# Redesigning a minibinder against a DUF2218 protein

The binder covers a patch of helices, loops and a little strand on a DUF2218 domain-containing protein from Pseudomonadota, where hydrophobic side chains lie among charged ones. Every structure and effect on binding described here is a prediction model's best guess, and none is measured.

Target: MIASRGRVATPLAAAYLGRLCKHFAKKVPATWDETRGAADFPFGRCEMEATAEALLFRCAAPDAKALDRLQSVISLHVGMFTKRAPLIVAWTPGDALESH

Starting binder, a helical protein of 93 residues: PNYLSDEEYDKAMEVIADILLPVQLNLEGEEAAKEMSEILIRMEALYRENKDDPEAQAQIKRLGKELLAVAGKVKKQSDELKRLKKEAEKYFN

Here is the predicted structure of the unmutated complex.
């Protein structure tokens, strides 16, 4: 498993977290509350956390292609949900997520 | 003029997100999803920068039609996906 972390700066992180998780839940297993969420895609797992200043992502996938695919899904849908002021997810390599 | 209002654009993007997600999850949809992503990025840039320009509005509608045509290339489309494509088409006439 390889991992990455994503961050988008926003004061509306909790609202966006709920909207993203609700959207993903239409097609993949997803759970969330007001400040944390997770979605299990066929190509990897995304964990999310909303702080007062940012929406944070922690992704894990079996290989680089799968991780890139997962990041692309998240980045594109974040851009679509944040209306006309596009939020860009900043991705950095990171440790594998501790699931469970 | 036949402009997409902010509200119409937002609703169209919601439907497109509902179309894009299943295409992105489809094993045979990776290439189509990539094409749709590229088109969408162009649409969003035009809307953000030039939404009041009639030529930009016309181009956004052409790109929307192209995006939906690319989604239509995916094999074994569900009835839900076909319905969502028809719904989205109303915004790009």
């Amino acid at each position: 498993m390889i991992a990455s972390r994503g961050r988008v700066a926003t004061p509306l992180a909790a609202a966006y977290l709920g909207r993203l998780c609700k959207h993903f839940a239409k097609k993949v297993p997803a759970t969330w509350d007001e400040t944390r969420g997770a979605a299990d895609f066929p190509f990897g797992r995304c964990e999310m956390e909303a702080t007062a200043e940012a929406l944070l992502f922690r992704c894990a996938a079996p290989d680089a292609k799968a991780l890139d695919r997962l990041q692309s899904v998240i980045s594109l849908h974040v851009g679509m949900f944040t209306k006309r002021a596009p939020l860009i997810v900043a991705w950095t390599p990171g440790d594998a997520l501790e699931s469970h | 003029p036949n402009y997409l209002s902010d509200e119409e654009y937002d609703k169209a993007m919601e439907v497109i997100a509902d179309i894009l997600l299943p295409v992105q999850l489809n094993l045979e949809g990776e290439e189509a999803a990539k094409e749709m992503s590229e088109i969408l990025i162009r649409m969003e840039a035009l809307y953000r920068e030039n939404k009041d320009d009639p030529e930009a509005q016309a181009q956004i509608k052409r790109l929307g039609k192209e995006l939906l045509a690319v989604a239509g290339k995916v094999k074994k489309q569900s009835d839900e996906l076909k319905r969502l494509k028809k719904e989205a088409e109303k915004y790009f006439n």

Each design adds changes to the working design, the best so far, and is compared with it. Changes come in groups, so no single one can take the credit or blame.

## M13Y, L25P, L27M, R48L

Problem: How do these changes to the binder's first two helices and connecting loop fare?

Solution: The design ranks far worse and has no reliable pose. Binder Leu25 originally nestles against target Lys27, Val28, Phe41, Pro42 and Phe43. Proline may lose that fit and distort the helix.

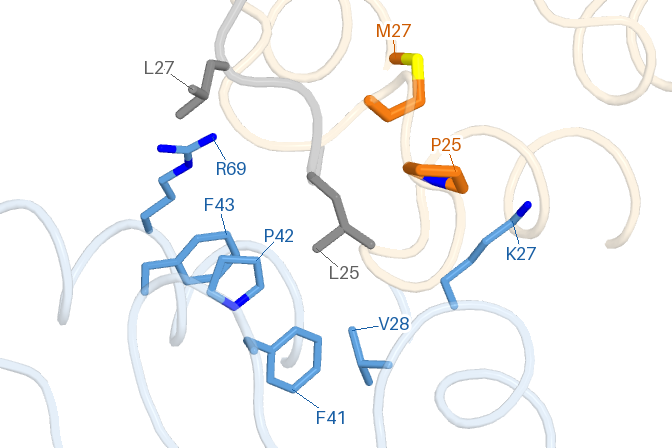
L25P and L27M, overlaid on the earlier pose near target Phe41, Phe43 and Arg69, with old side chains gray, new ones orange and target residues blue. The close-ups each come from a single predicted structure, whose polar contacts are dashed; some don't hold up in repeat predictions, and the text doesn't count them.

## M13V, L21Y, P22W, E44L

Problem: What comes of a set that adds aromatic rings to the first helix?

Solution: The calculation strongly disfavors it and cannot place it confidently. Binder Leu21 normally lies against target His23, Phe24 and Lys27, with binder Pro22 also on Lys27. Adjacent large rings may not fit there.

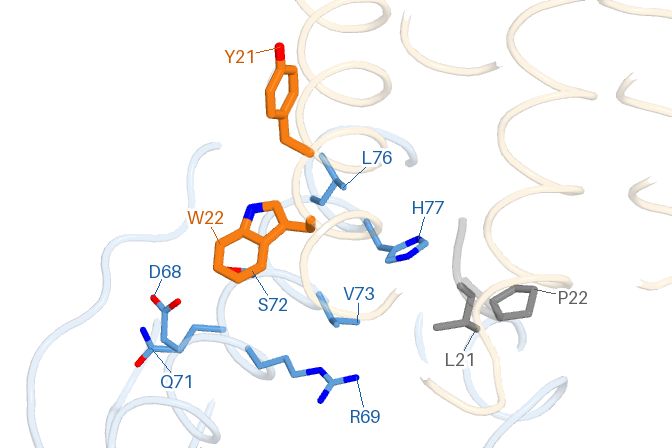
L21Y and P22W, overlaid on the earlier pose, with target Arg69, Val73 and His77.

## D6G, M13Q, A17E, E30A

Problem: What if the binder loses two acids and gains one at position 17?

Solution: The result is far inferior by the score. Binder Glu17 forms a salt bridge with target Arg19, but the bridges from binder Asp6, Asp10 and Glu30 to target Arg84, Lys83 and Lys65 disappear, plausibly a poor trade.

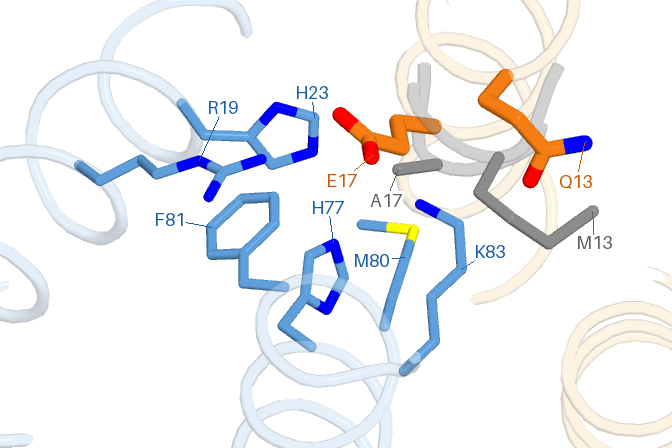
A17E and M13Q with target Arg19, Met80 and Lys83.

## M13Q, A17E, L21F, P22Y

Problem: How does the first helix fare with both polar and aromatic replacements?

Solution: It ranks far worse. Binder Phe21 keeps leucine's partners and also reaches target Val28, Phe41, Val73 and His77. However, binder Leu20 leaves target His77 and binder Leu40 leaves target Leu76, so the added bulk may unsettle neighboring packing.

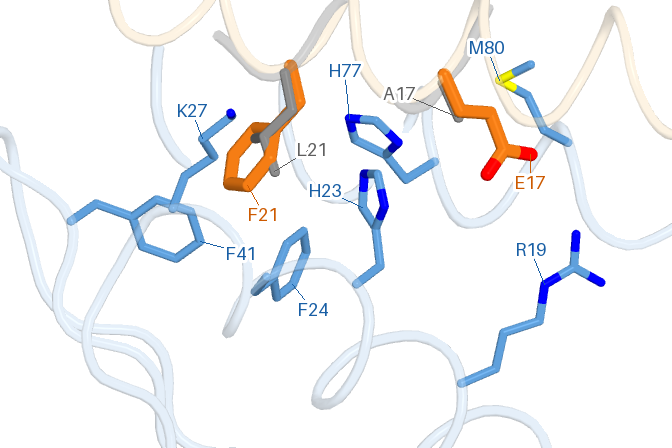
L21F and A17E with target His23, Phe24 and Met80.

## M13W, L25F, N26L, L27D

Problem: What do first-helix rings and an acidic loop residue do together?

Solution: The calculation disfavors them. Binder Phe25 retains leucine's partners, Trp13 hydrogen-bonds to the target's Met80 backbone, and Asp27 pairs with target Arg69. Losses may outweigh these gains: binder Leu20, Glu30 and Leu40 part from target His77, Lys65 and Leu76, respectively.

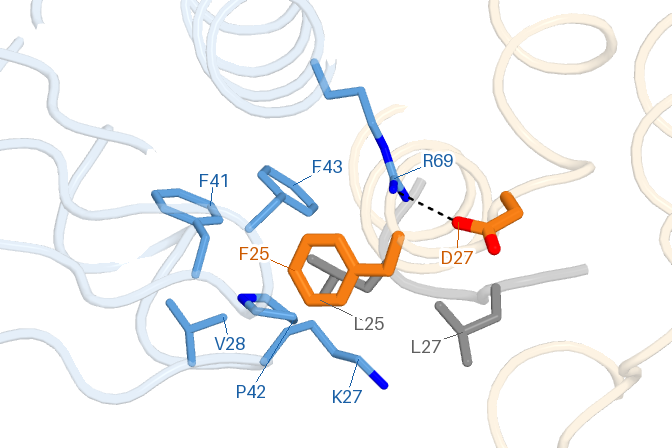
L25F and L27D with target Phe41, Phe43 and Arg69.

## D6E, L20M, G29A, Q59H

Problem: How do modest changes across the first helix, loop and third helix compare?

Solution: This design ranks better and becomes the working design. Binder Glu6 rests on target Lys83, whereas Asp6 paired with Arg84. Binder Met20 keeps target Leu76 but loses His77, and binder Ala29 and His59 make no lasting contact. The gain may arise elsewhere, as binder Leu27 meets target Phe43, Glu30 pairs with target Arg69, and Glu44 settles on target Met80.

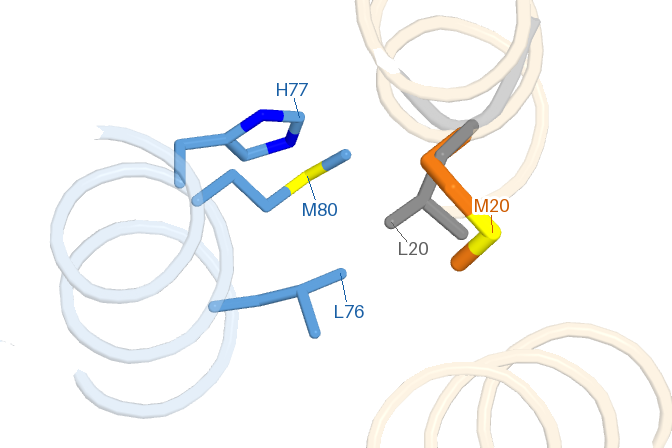
L20M with target Leu76, His77 and Met80.

## Q24Y, L25I, S37W, R48L

Problem: What happens when the first two helices become more hydrophobic?

Solution: The design is far inferior by the score. Binder Tyr24 forfeits glutamine's hydrogen bond to target His77, and the branched Ile25 misses target Val28 and Phe43. Binder Leu48 keeps target Pro86 but loses Lys83 and Arg84. Closer packing of binder Trp37 on target Leu76 apparently cannot compensate.

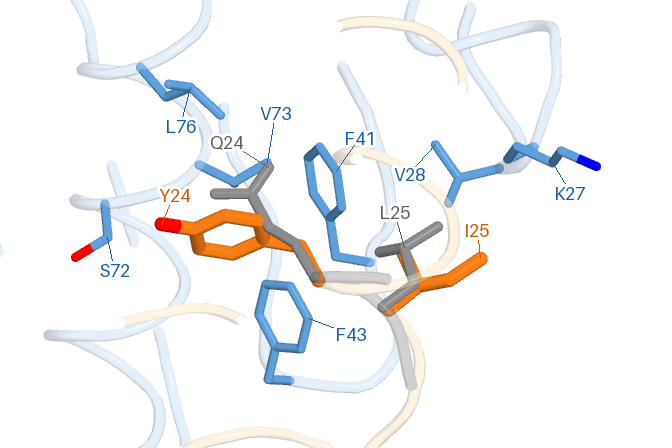
L25I and Q24Y with target Val28, Phe43 and Val73.

## D18N, L21F, E30N

Problem: How does Phe21 fare in a binder with two acids turned into amides?

Solution: It is strongly disfavored by the calculation. The ring again extends its reach, but binder Asn18 offers target Lys26 only a hydrogen bond, and binder Asn30 cannot form salt bridges with target Lys65 or Arg69. Neutral amides may suit this basic surface less well.

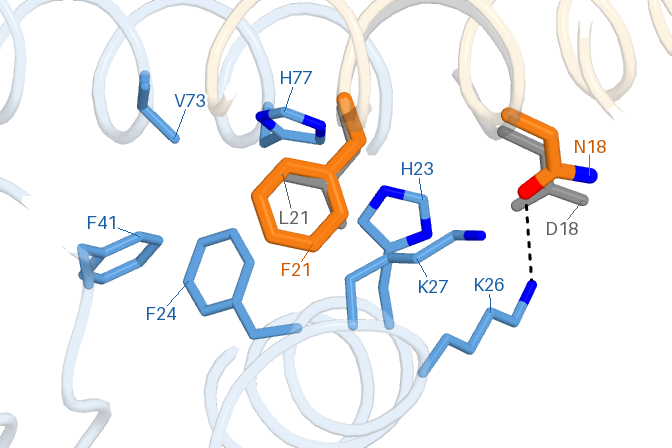
L21F and D18N with target Phe24, Lys26 and His77.

## P22K, A69E, K85R

Problem: What follows from placing charged residues in the first, third and fourth helices?

Solution: The design is superior by the score and is carried forward. Binder Lys22 lies against target Lys27 as proline did, while binder Glu69 and Arg85 have no steady partner. The contacts do not explain the gain, though removing proline may steady the helix.

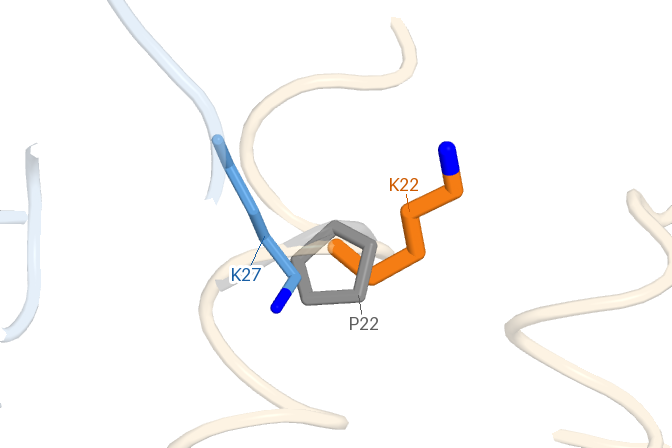
P22K with target Lys27.

## D18E, E30F, E80Q

Problem: What if one binder acid is lengthened and two become neutral?

Solution: The design ranks worse. Binder Glu18 preserves the bridge to target Lys26. Binder Phe30 leans on target Arg69 instead of pairing with Lys65, and Gln80, in the fourth helix, only grazes target Lys27, glutamate's former partner. The lost charge pairs may be the cost.

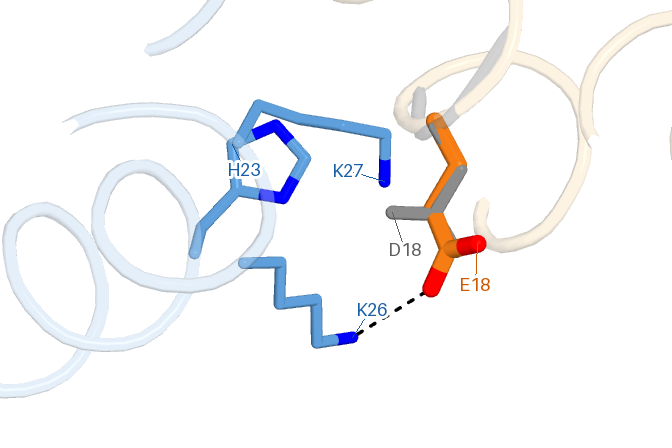
D18E with target His23, Lys26 and Lys27.

## Y9L, L27V, E30R, E80D

Problem: How do smaller side chains combine with a charge reversal in the loop?

Solution: They are far inferior by the score. Binder Leu9 loses tyrosine's contact with target Lys83, and Val27 trades target Phe43 for Arg69. Binder Asp80 still pairs with target Lys27, but Arg30 gives up target Lys65 and may be repelled by it.

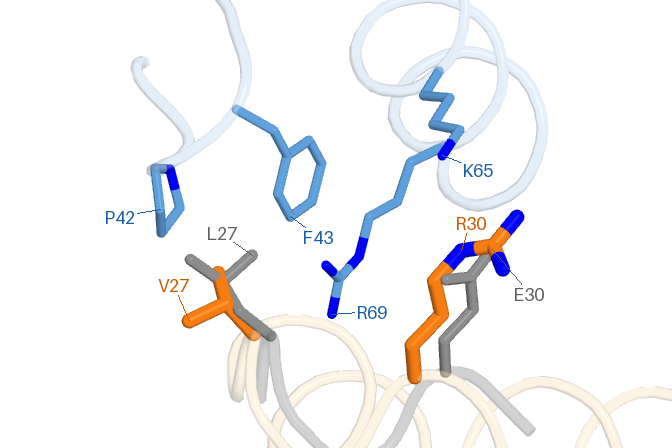
E30R and L27V with target Phe43, Lys65 and Arg69.

## Y9D, Q24N, S37Y

Problem: What comes of shortening two first-helix residues and enlarging one in the second?

Solution: The design ranks far worse, with no dependable pose. In the working design, binder Tyr9 rests on target Lys83 and Gln24 hydrogen-bonds to target His77. The shorter replacements may fall short of both.

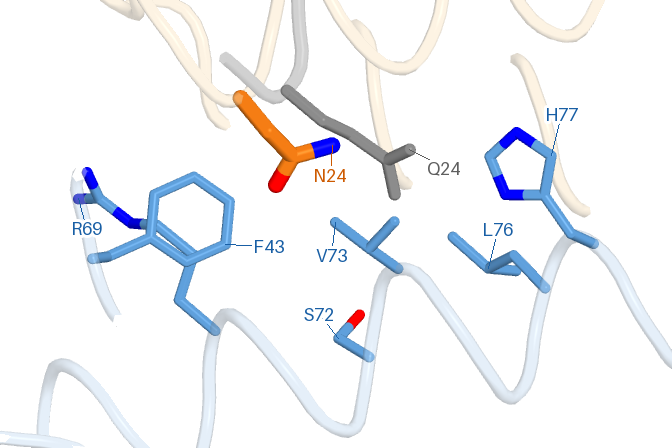
Q24N with target Ser72, Val73 and His77.

## E6D, L21F, L40F, I41Y

Problem: How does Phe21 fare alongside rings in the binder's second helix?

Solution: The calculation strongly disfavors this set. Binder Phe40 keeps target Leu76 and Met80, and Phe21 again spreads toward target His77. Meanwhile, binder Asp6, Asp18 and Gln24 lose polar links to target Lys83, Lys26 and His77. Broader packing may come at their expense.

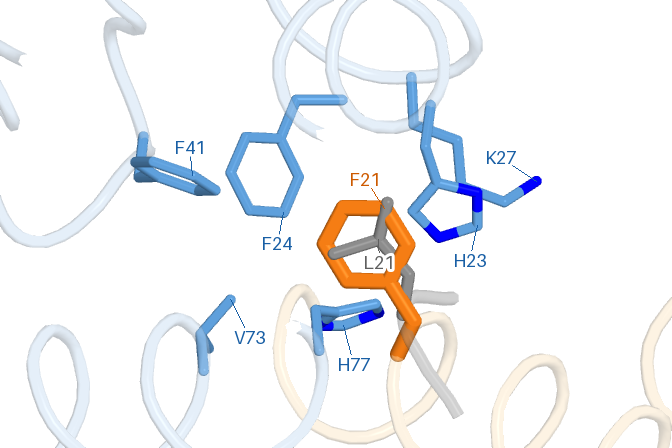
L21F with target His23, Phe24 and His77.

## E6W, D18N, L27D, E44Y

Problem: What if rings replace two binder acids and another acid moves to the loop?

Solution: It ranks far worse. Binder Asp27 pairs with target Arg69 and Tyr44 lies on target Gly79, but positions 6 and 18 lose their bridges to target Lys83 and Lys26. Binder Leu25 and Leu40 also leave target Phe41 and Met80, suggesting a looser fit.

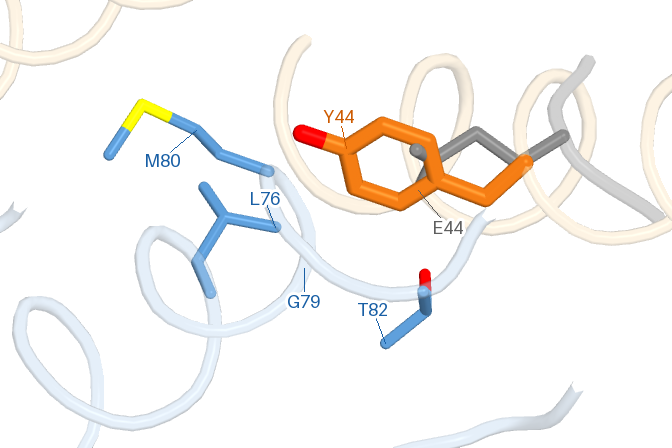
E44Y with target Leu76, Gly79 and Met80.

## D18Y, L27F, R48H, E80V

Problem: How does the binder fare with a loop ring and three charged residues replaced?

Solution: It is far inferior by the score, and its pose is uncertain. In the working design, binder Arg48 hydrogen-bonds to the target backbone at Gly79, Thr82, Lys83 and Arg84, which histidine probably cannot match. Binder Tyr18 and Val80 also lack the charge that paired with target Lys26 and Lys27.

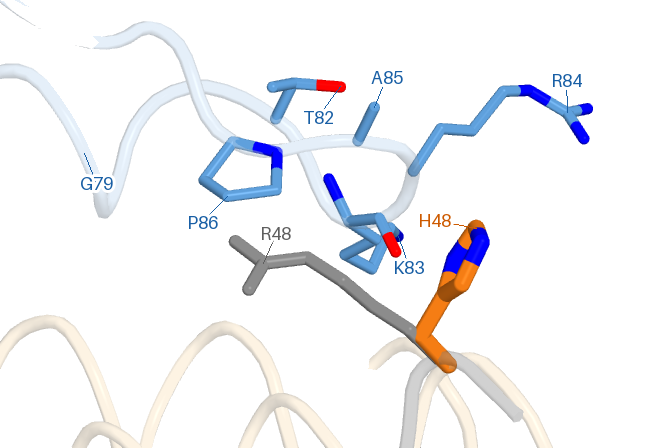
R48H, overlaid on the earlier pose, with target Gly79, Thr82, Lys83 and Arg84.

## S5D, M20L, E44M, K75E

Problem: What happens with Leu20 restored, methionine in the second helix and acids in two binder loops?

Solution: The calculation favors this design, which becomes the working design. The pose shifts, and binder Leu20 touches target His77 as well as Leu76. Binder Glu6 pairs with target Arg84, Ile16 meets target Met80, and Gln24 hydrogen-bonds to target Ser72, although some contacts with target Lys27, Phe43 and Lys83 go. Binder Asp5, Met44 and Glu75 have no steady partners, so any benefit from them is probably indirect.

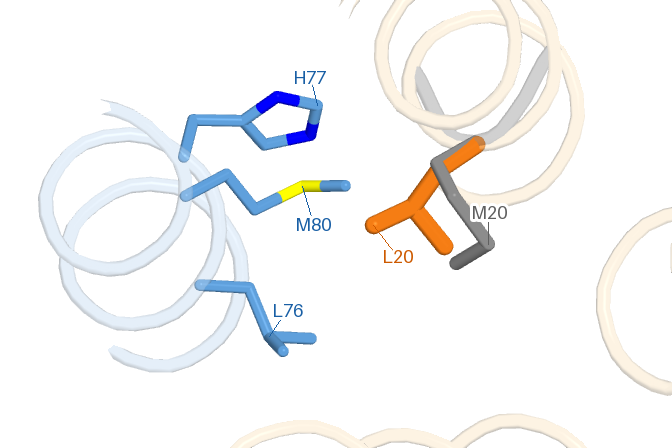
M20L with target Leu76, His77 and Met80.

## I16P, L25N, N26E, L63V

Problem: What comes of proline, polar residues and valine across the first helix, loop and third helix?

Solution: The design ranks far worse and finds no convincing pose. Binder Ile16 and Leu63 both touch target Met80 in the working design. Proline may kink the first helix, valine may fall short, and polar Asn25 seems ill suited to the target's Phe41 and Phe43.

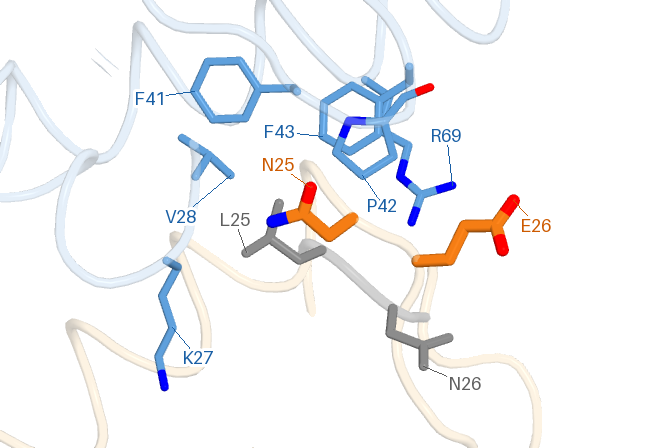
L25N and N26E, overlaid on the earlier pose, with target Phe41, Phe43 and Arg69.

## The resulting design

The best design is the one made by S5D, M20L, E44M and K75E. It inherits D6E, P22K, G29A, Q59H, A69E and K85R, ranks far better than the start, and has a confidently predicted interface.

Final binder: PNYLDEEEYDKAMEVIADILLKVQLNLEAEEAAKEMSEILIRMMALYRENKDDPEAQAHIKRLGKELLEVAGKVEKQSDELKRLRKEAEKYFN

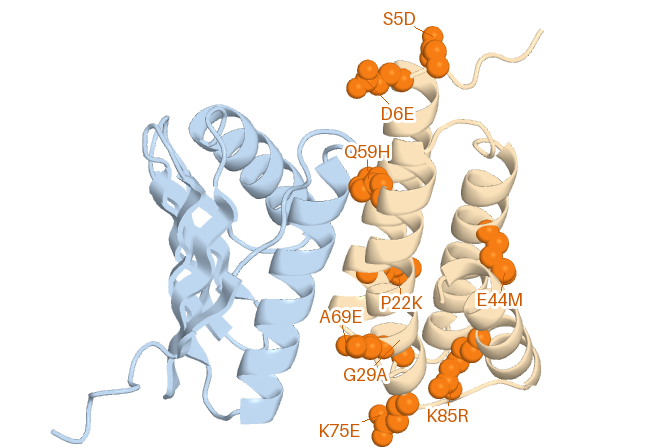
The final complex, with the target pale blue, the binder pale orange and side chains that differ from the start as orange spheres.

## What this target wants

The predictions favor an aliphatic face on the binder's first helix. Ile16 and Ala17 cover target Met80, Leu21 meets target His23, Phe24 and Lys27, and Leu25 sits against target Val28, Phe41, Pro42 and Phe43. Position 20, on target Leu76, accepts leucine or methionine. Binder Gln24 supplies hydrogen bonds to target Ser72 and His77.

In the final pose, the binder's third helix shares the interface. Its His59 hydrogen-bonds to the target backbone at Gly79 and Thr82, while its Leu63 and Leu67 cover target Met80 and Leu76.

Around the edge, the predictions favor acids facing the target's bases: binder Glu6 and Glu55 with Arg84, Asp18 with Lys26, and Asp53 with Lys83. Binder Lys73 complements target Asp68.

They disfavor the sets that put a ring at binder position 21, replace Gln24 or Leu25, add proline to the first helix, or remove the charge from salt-bridging acids. Extra contacts alone do not guarantee stronger predicted binding.